Engineer: What are we starting from, and how does it sit?

Analyst: The target is Darcynin, from Pseudomonadota: MNTAPETVTLFMLVKANRSWLDASADERQRNIATHLAPLLTQYEGALRLRYFDTEFYSARISDIWIWEAANHAVWQGFTEALRDTPFWNDFFEIKEILQGVEAQHL

The starting binder is a nanobody, numbered sequentially along its chain rather than by an antibody scheme: QVQLVETGGGLVQPGGSLRLSCTASGFTISSYIMTWYRQAPGKQRELVAVIFFGDLFKNYTDSVRGRFTISRDNTKNMVYLQMNSLKPEDTAVYYCNVWSGGSWGQGTQVTVSS

All structures and changes in binding here are computed, and no measurement confirms them. The binder's CDR1 lies along the target's strand from L49 to F52. CDR2 meets target Y51 and the helical residues Q29, I32, L36 and L40. CDR3 covers target L40, E44 and the stretch from G45 to L49, while framework Y37 hydrogen-bonds to E44.

Engineer: The first step pairs L56H in CDR2 with S100M in CDR3. The backbone of L56 hydrogen-bonds to target Q29, and S100 rests against E44 and bonds to the backbone of G45 and L47. What happens?

Analyst: The pair is predicted to impair binding severely, leaving no reliable pose. Methionine lacks serine's hydroxyl and may crowd the target's loop, but either edit could be responsible.

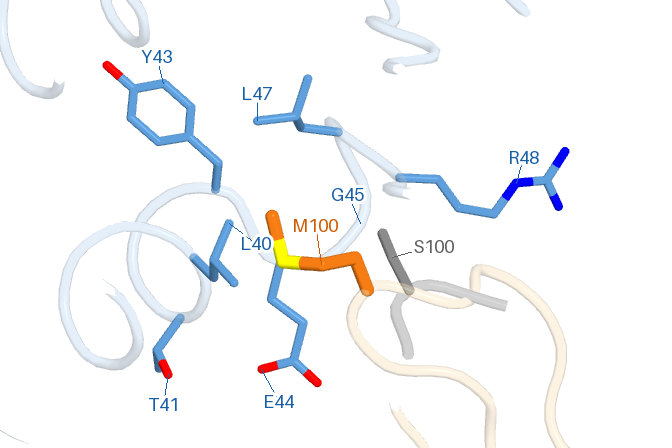
Binder edit S100M near target E44, G45 and L47, with the old side chain gray, the new one orange and target residues blue. These views use one predicted model apiece and draw its polar contacts as dashes; the text follows the consensus of the predictions, so the two can differ.

Engineer: Next come F52W and W99Q. The binder's F52 contacts target I32, L36, L40 and Y51. W99 lies against L40, E44 and L47 to L49, and bonds to the L40 backbone.

Analyst: This variant underperforms in silico. W52 trades target Y51 for A37, while Q99 only hydrogen-bonds to the backbone of L47 and L49. Losing the broad nonpolar face of W99 is a plausible cost, though the edits aren't separated.

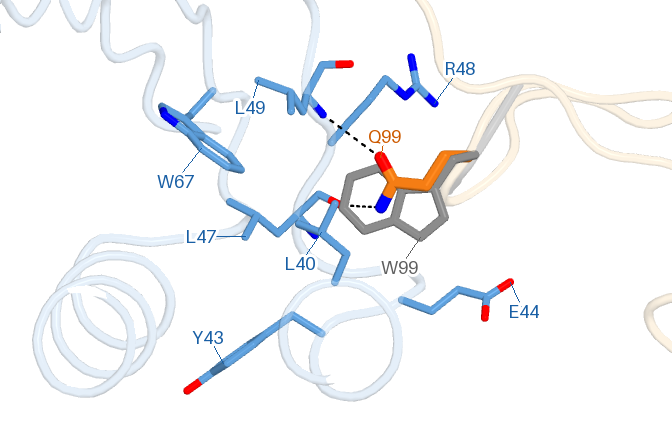
Binder edit W99Q among target L40, E44, L47 and L49.

Engineer: What about S30G in CDR1, where the serine just grazes target Y51?

Analyst: Predicted binding is essentially unchanged. Glycine grazes Y51 too, and binder Y32 gains a hydrogen bond to R50. The serine side chain seems to contribute little, and the start remains the best design so far.

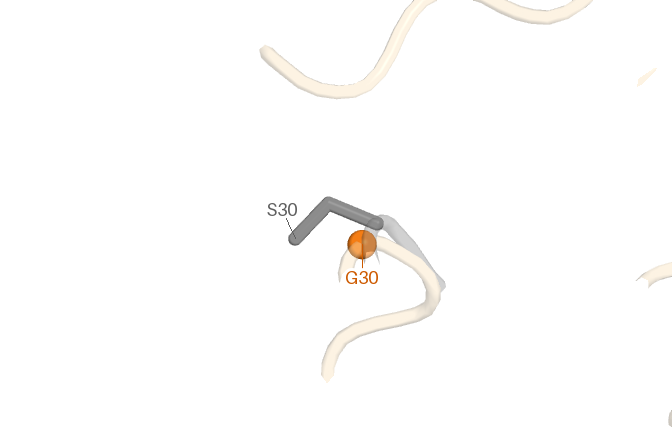
Binder edit S30G, with no target residue close enough to draw.

Engineer: Also in CDR1, Y32Q comes with I33A. Y32 leans on target R50, and I33 on L49.

Analyst: Together they are computed to be unfavorable. The binder's Q32 makes a backbone hydrogen bond to target Y51, its A33 only brushes Y51, and W99 loses its bond to L40. The smaller side chains probably leave the strand less well covered.

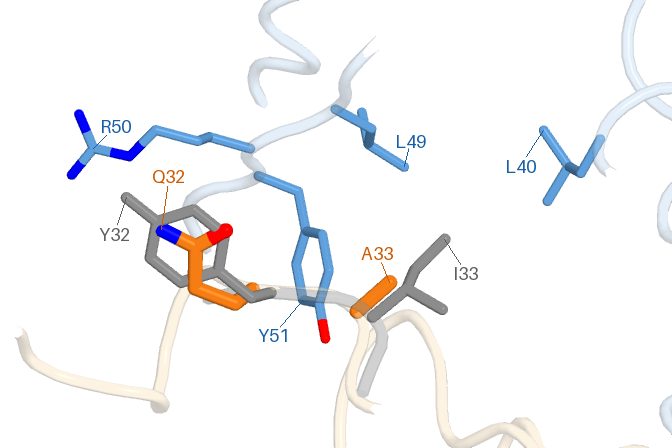
Binder edits Y32Q and I33A beside target L49, R50 and Y51.

Engineer: How do F52L and S100Y fare? The binder's F52 sits in the nonpolar patch around target L36, and S100 bonds to the backbone of G45 and L47.

Analyst: They are predicted to be highly damaging, and the binder's placement becomes uncertain. Leucine may underfill the patch, or tyrosine may be too large for the loop.

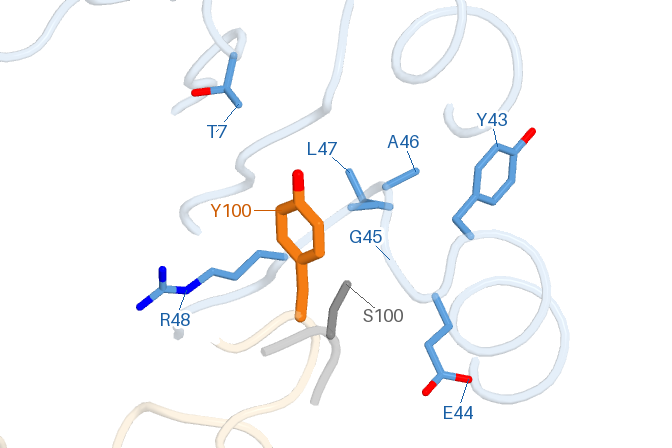
Binder edit S100Y near target E44, G45 and L47.

Engineer: Then S30V with F53V. S30 only skims target Y51, whereas F53 lies against it and bonds to it through the backbone.

Analyst: The combination is predicted to diminish binding sharply, with no trustworthy pose. Losing the ring against Y51 is a likely cause, though valine at 30 could contribute.

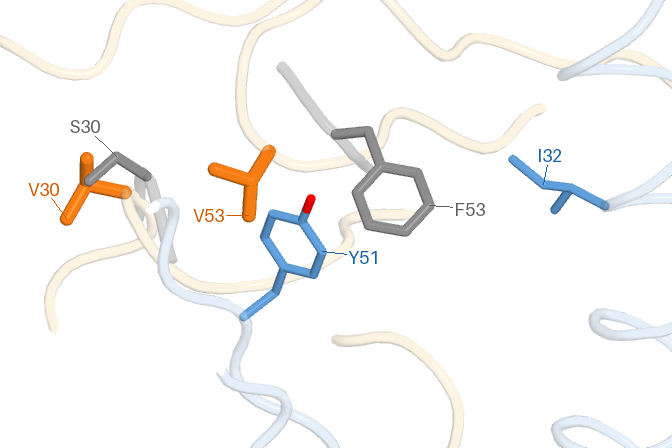
Binder edits F53V and S30V near target I32 and Y51.

Engineer: And F57R alone? That CDR2 phenylalanine contacts target I32.

Analyst: It is computed to be strongly unfavorable, and no dependable complex emerges. A charged side chain presumably suits I32 poorly, and target R28 nearby could repel it.

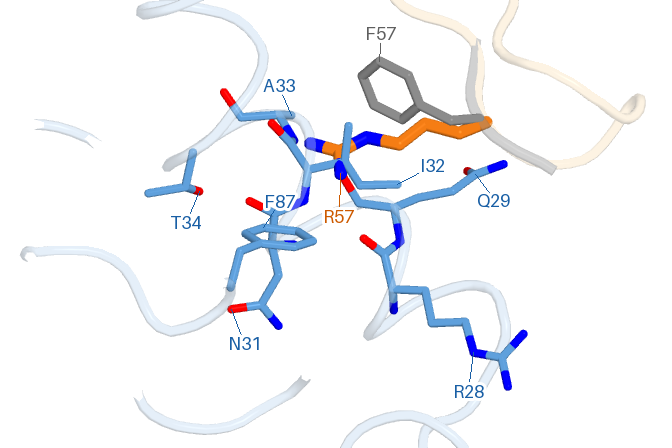
Binder edit F57R, laid onto the earlier design's pose, near target R28, Q29 and I32.

Engineer: The next step joins G54S and W99F. G54 in CDR2 lightly touches target Y51, and W99 spans L40 to L49.

Analyst: This variant badly underperforms in silico, without a settled pose. Phenylalanine is smaller and lacks the indole NH that can bond to the L40 backbone. Replacing glycine might also strain CDR2.

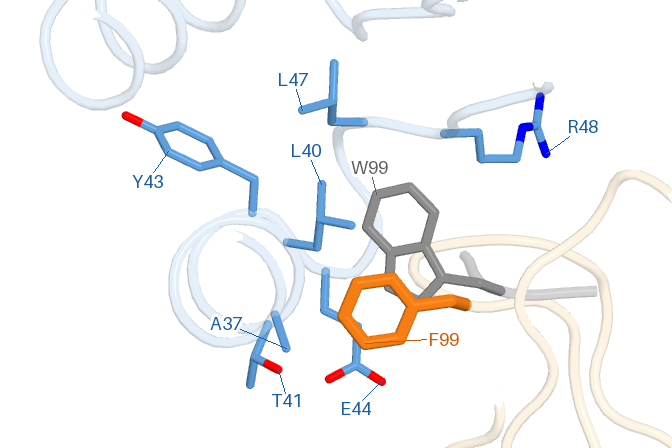
Binder edit W99F near target L40, E44, L47 and R48.

Engineer: What of S31M and Y32R? S31 hydrogen-bonds to target R50, pairs backbones with Y51 and touches the target's F52. Y32 rests on R50.

Analyst: They are predicted to impair binding. M31 keeps the backbone pairing and the F52 contact but loses the bond to R50. R32 still touches R50, now placing positive charge beside positive charge. Both changes plausibly hurt.

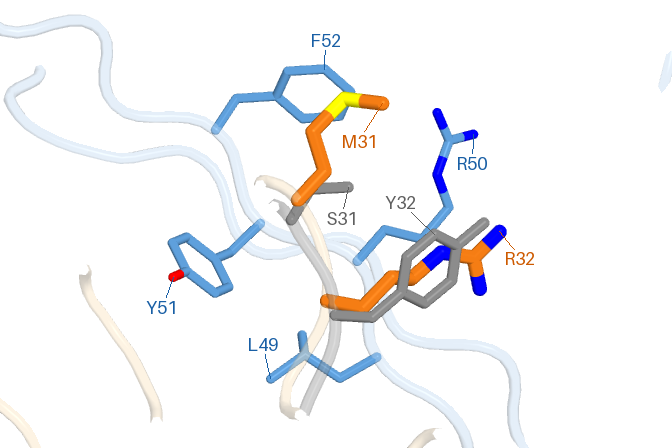
Binder edits S31M and Y32R beside target R50, Y51 and F52.

Engineer: Now S31T and G102D. S31 has those same strand contacts, and G102 in CDR3 has no lasting contact with the target.

Analyst: This pair is predicted to boost binding and becomes the best design so far. T31 keeps serine's contacts and adds packing against target Y51. D102 forms a salt bridge with R48, to which S100 gains a backbone hydrogen bond. Both the extra methyl and the charge pairing may help.

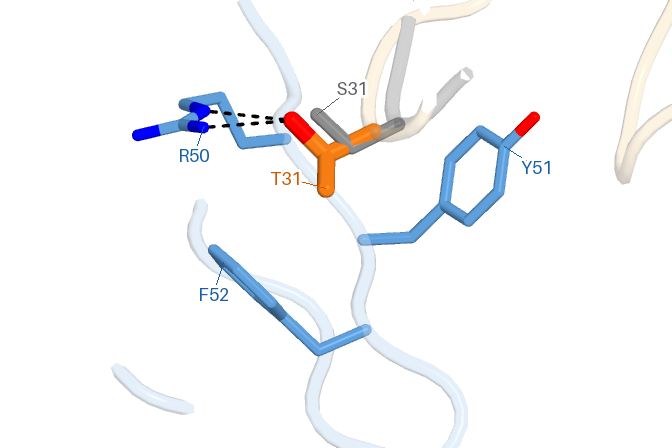
Binder edit S31T beside target R50, Y51 and F52.

Engineer: On that design, what do F57M and S100T do? F57 now meets target W20, R28 and I32. S100 touches E44 and bonds to G45, L47 and R48.

Analyst: They are predicted to be very damaging, and the pose is no longer credible. Methionine gives up the flat ring. Threonine keeps a hydroxyl, but its branch may crowd the loop. Neither can be singled out.

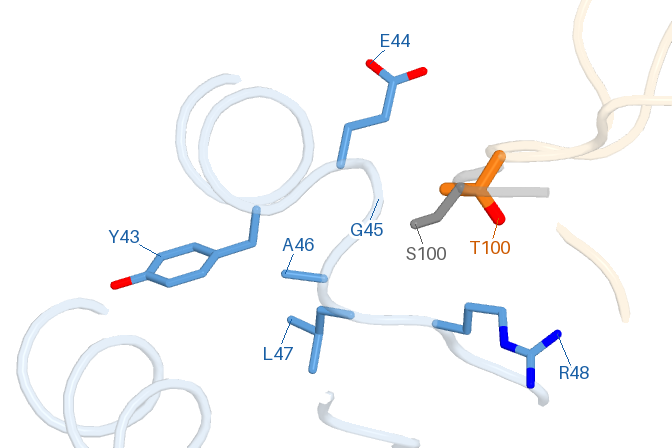
Binder edit S100T near target G45, L47 and R48.

Engineer: And F57Y by itself, replacing that ring against target W20, R28 and I32?

Analyst: It is predicted to improve binding and is carried forward. Y57 lies along the target's Q29, I32 and A33, while binder F53 and L56 also reach I32. Binder Y37 loses its packing with E44, and binder F52 with L36. Tyrosine keeps the ring, and its polar tip may suit this partly polar helix.

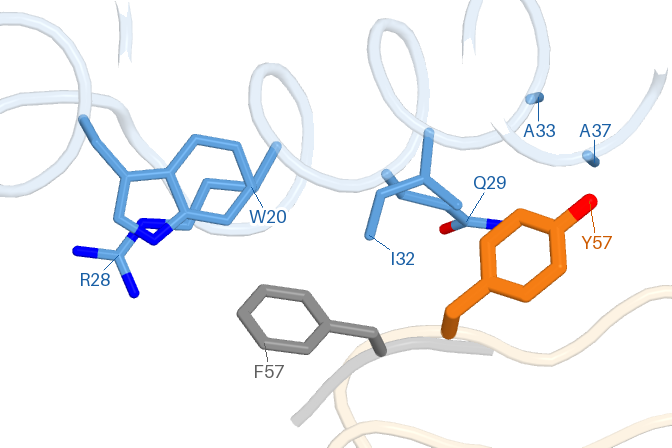
Binder edit F57Y near target W20, R28, Q29, I32 and A33.

Engineer: Next is I29V with F52W. I29 in CDR1 makes no steady contact, and the binder's F52 now touches target I32, L40 and Y51.

Analyst: The variant outperforms the best design so far in silico, so both edits stay. V29 makes no steady contact either. W52 reaches target I32, L36, A37, L40 and W65, and F53 gains L49 and W65, although binder I33 loses its packing with L49. The larger ring probably fills the patch better. That suggests W99Q was the earlier liability, but the backgrounds differ and an indirect effect of V29 is possible.

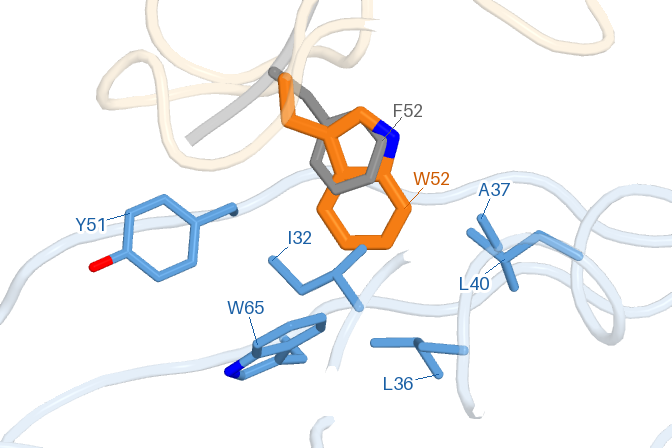
Binder edit F52W among target I32, L36, A37, L40 and W65.

Engineer: What about F53G? That ring now lies against target L49, Y51 and W65.

Analyst: The edit is computed to be unfavorable. G53 and binder Y32 each make a backbone hydrogen bond to Y51, which apparently cannot replace the lost packing.

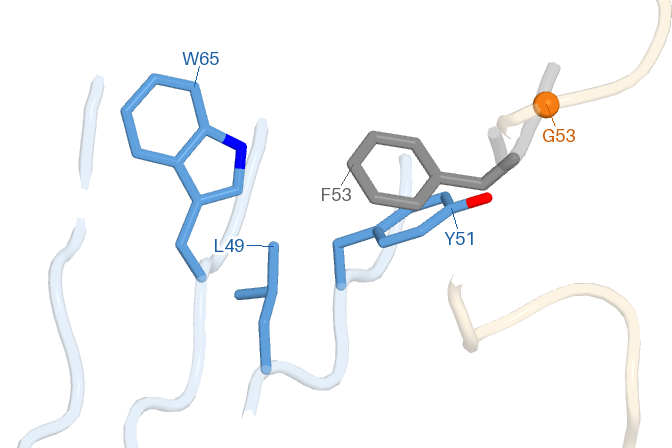
Binder edit F53G beside target L49, Y51 and W65.

Engineer: And F53M, against those same target residues?

Analyst: It is predicted to diminish binding greatly. M53 only grazes target W20, I32 and Y51. Binder I33 and W52 gain L49, but W52 and Y57 both lose A37. The site seems to prefer a ring, though the contacts don't clearly explain why methionine fares worse than glycine.

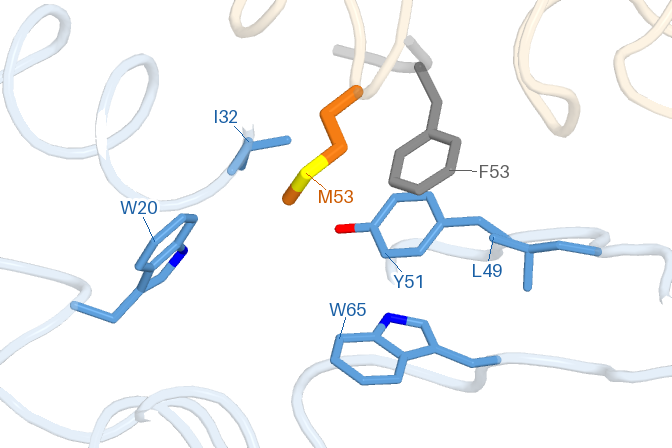
Binder edit F53M near target W20, I32, L49, Y51 and W65.

Engineer: How about T31D? T31 hydrogen-bonds to target R50, touches R50 and F52, and pairs backbones with Y51.

Analyst: It is predicted to be tolerated, with no clear gain, so threonine stays. D31 forms a salt bridge with R50 and keeps the backbone pairing, but loses target F52, and binder L56 loses W20. The gain and losses may roughly cancel.

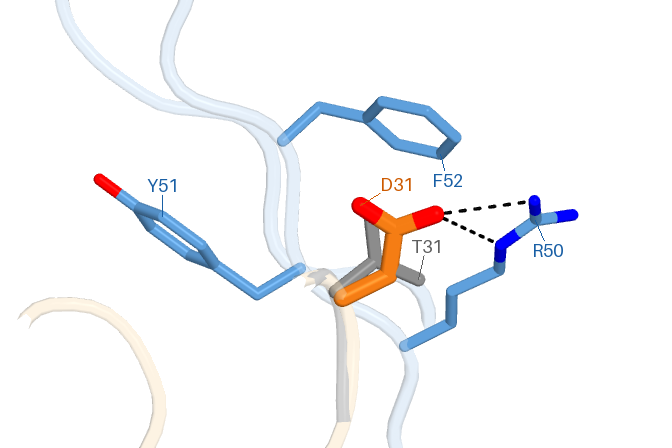
Binder edit T31D beside target R50, Y51 and F52.

Engineer: And I33E? The isoleucine now only brushes target L40 and L49.

Analyst: That is predicted to impair binding drastically, leaving no convincing pose. Even where contact is light, a carboxylate between leucines probably gives up water without finding a partner.

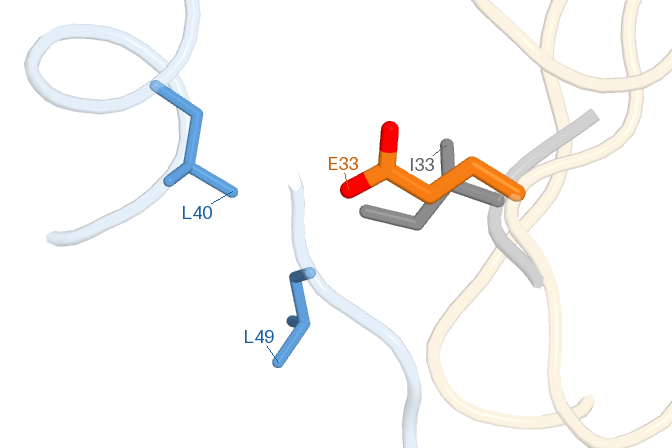
Binder edit I33E near target L40 and L49.

Engineer: Which design is best overall?

Analyst: The one carrying I29V, S31T, F52W, F57Y and G102D. It is predicted to bind far better than the start, with a confidently modelled interface: QVQLVETGGGLVQPGGSLRLSCTASGFTVSTYIMTWYRQAPGKQRELVAVIWFGDLYKNYTDSVRGRFTISRDNTKNMVYLQMNSLKPEDTAVYYCNVWSGDSWGQGTQVTVSS

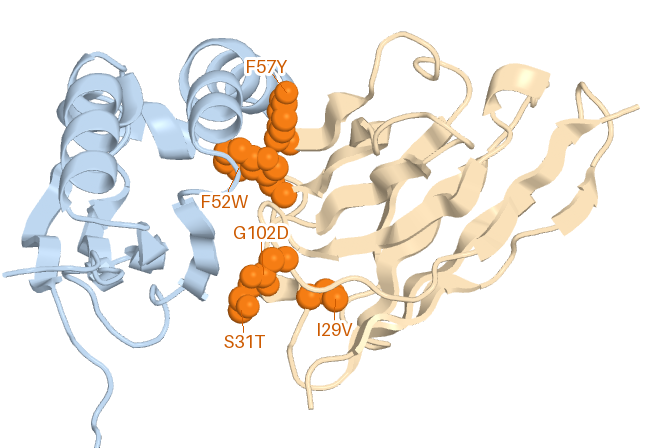
The final complex, with the target pale blue, the binder pale orange and side chains that differ from the start as orange spheres.

Engineer: So what does this target want from a binder?

Analyst: The predictions favor aromatic residues in CDR2: W52 in the target's nonpolar patch around L36 and L40, F53 against L49, Y51 and W65, and Y57 along the helix at I32. In CDR1 they favor a small hydrogen-bonding residue at 31 and tyrosine at 32, both facing target R50, with a nonpolar residue at 33. In CDR3 they favor W99 over target L40 and L47, a small serine at 100 bonding to the backbone, and an aspartate at 102 facing R48. The evidence for 32, 52, 99, 100 and 102 comes only from paired edits, so it is less certain.

The predictions argue against giving up the rings at 53, 57 or 99, enlarging 100, putting positive charge near target R28 or R50, and placing an acid beside L40 and L49.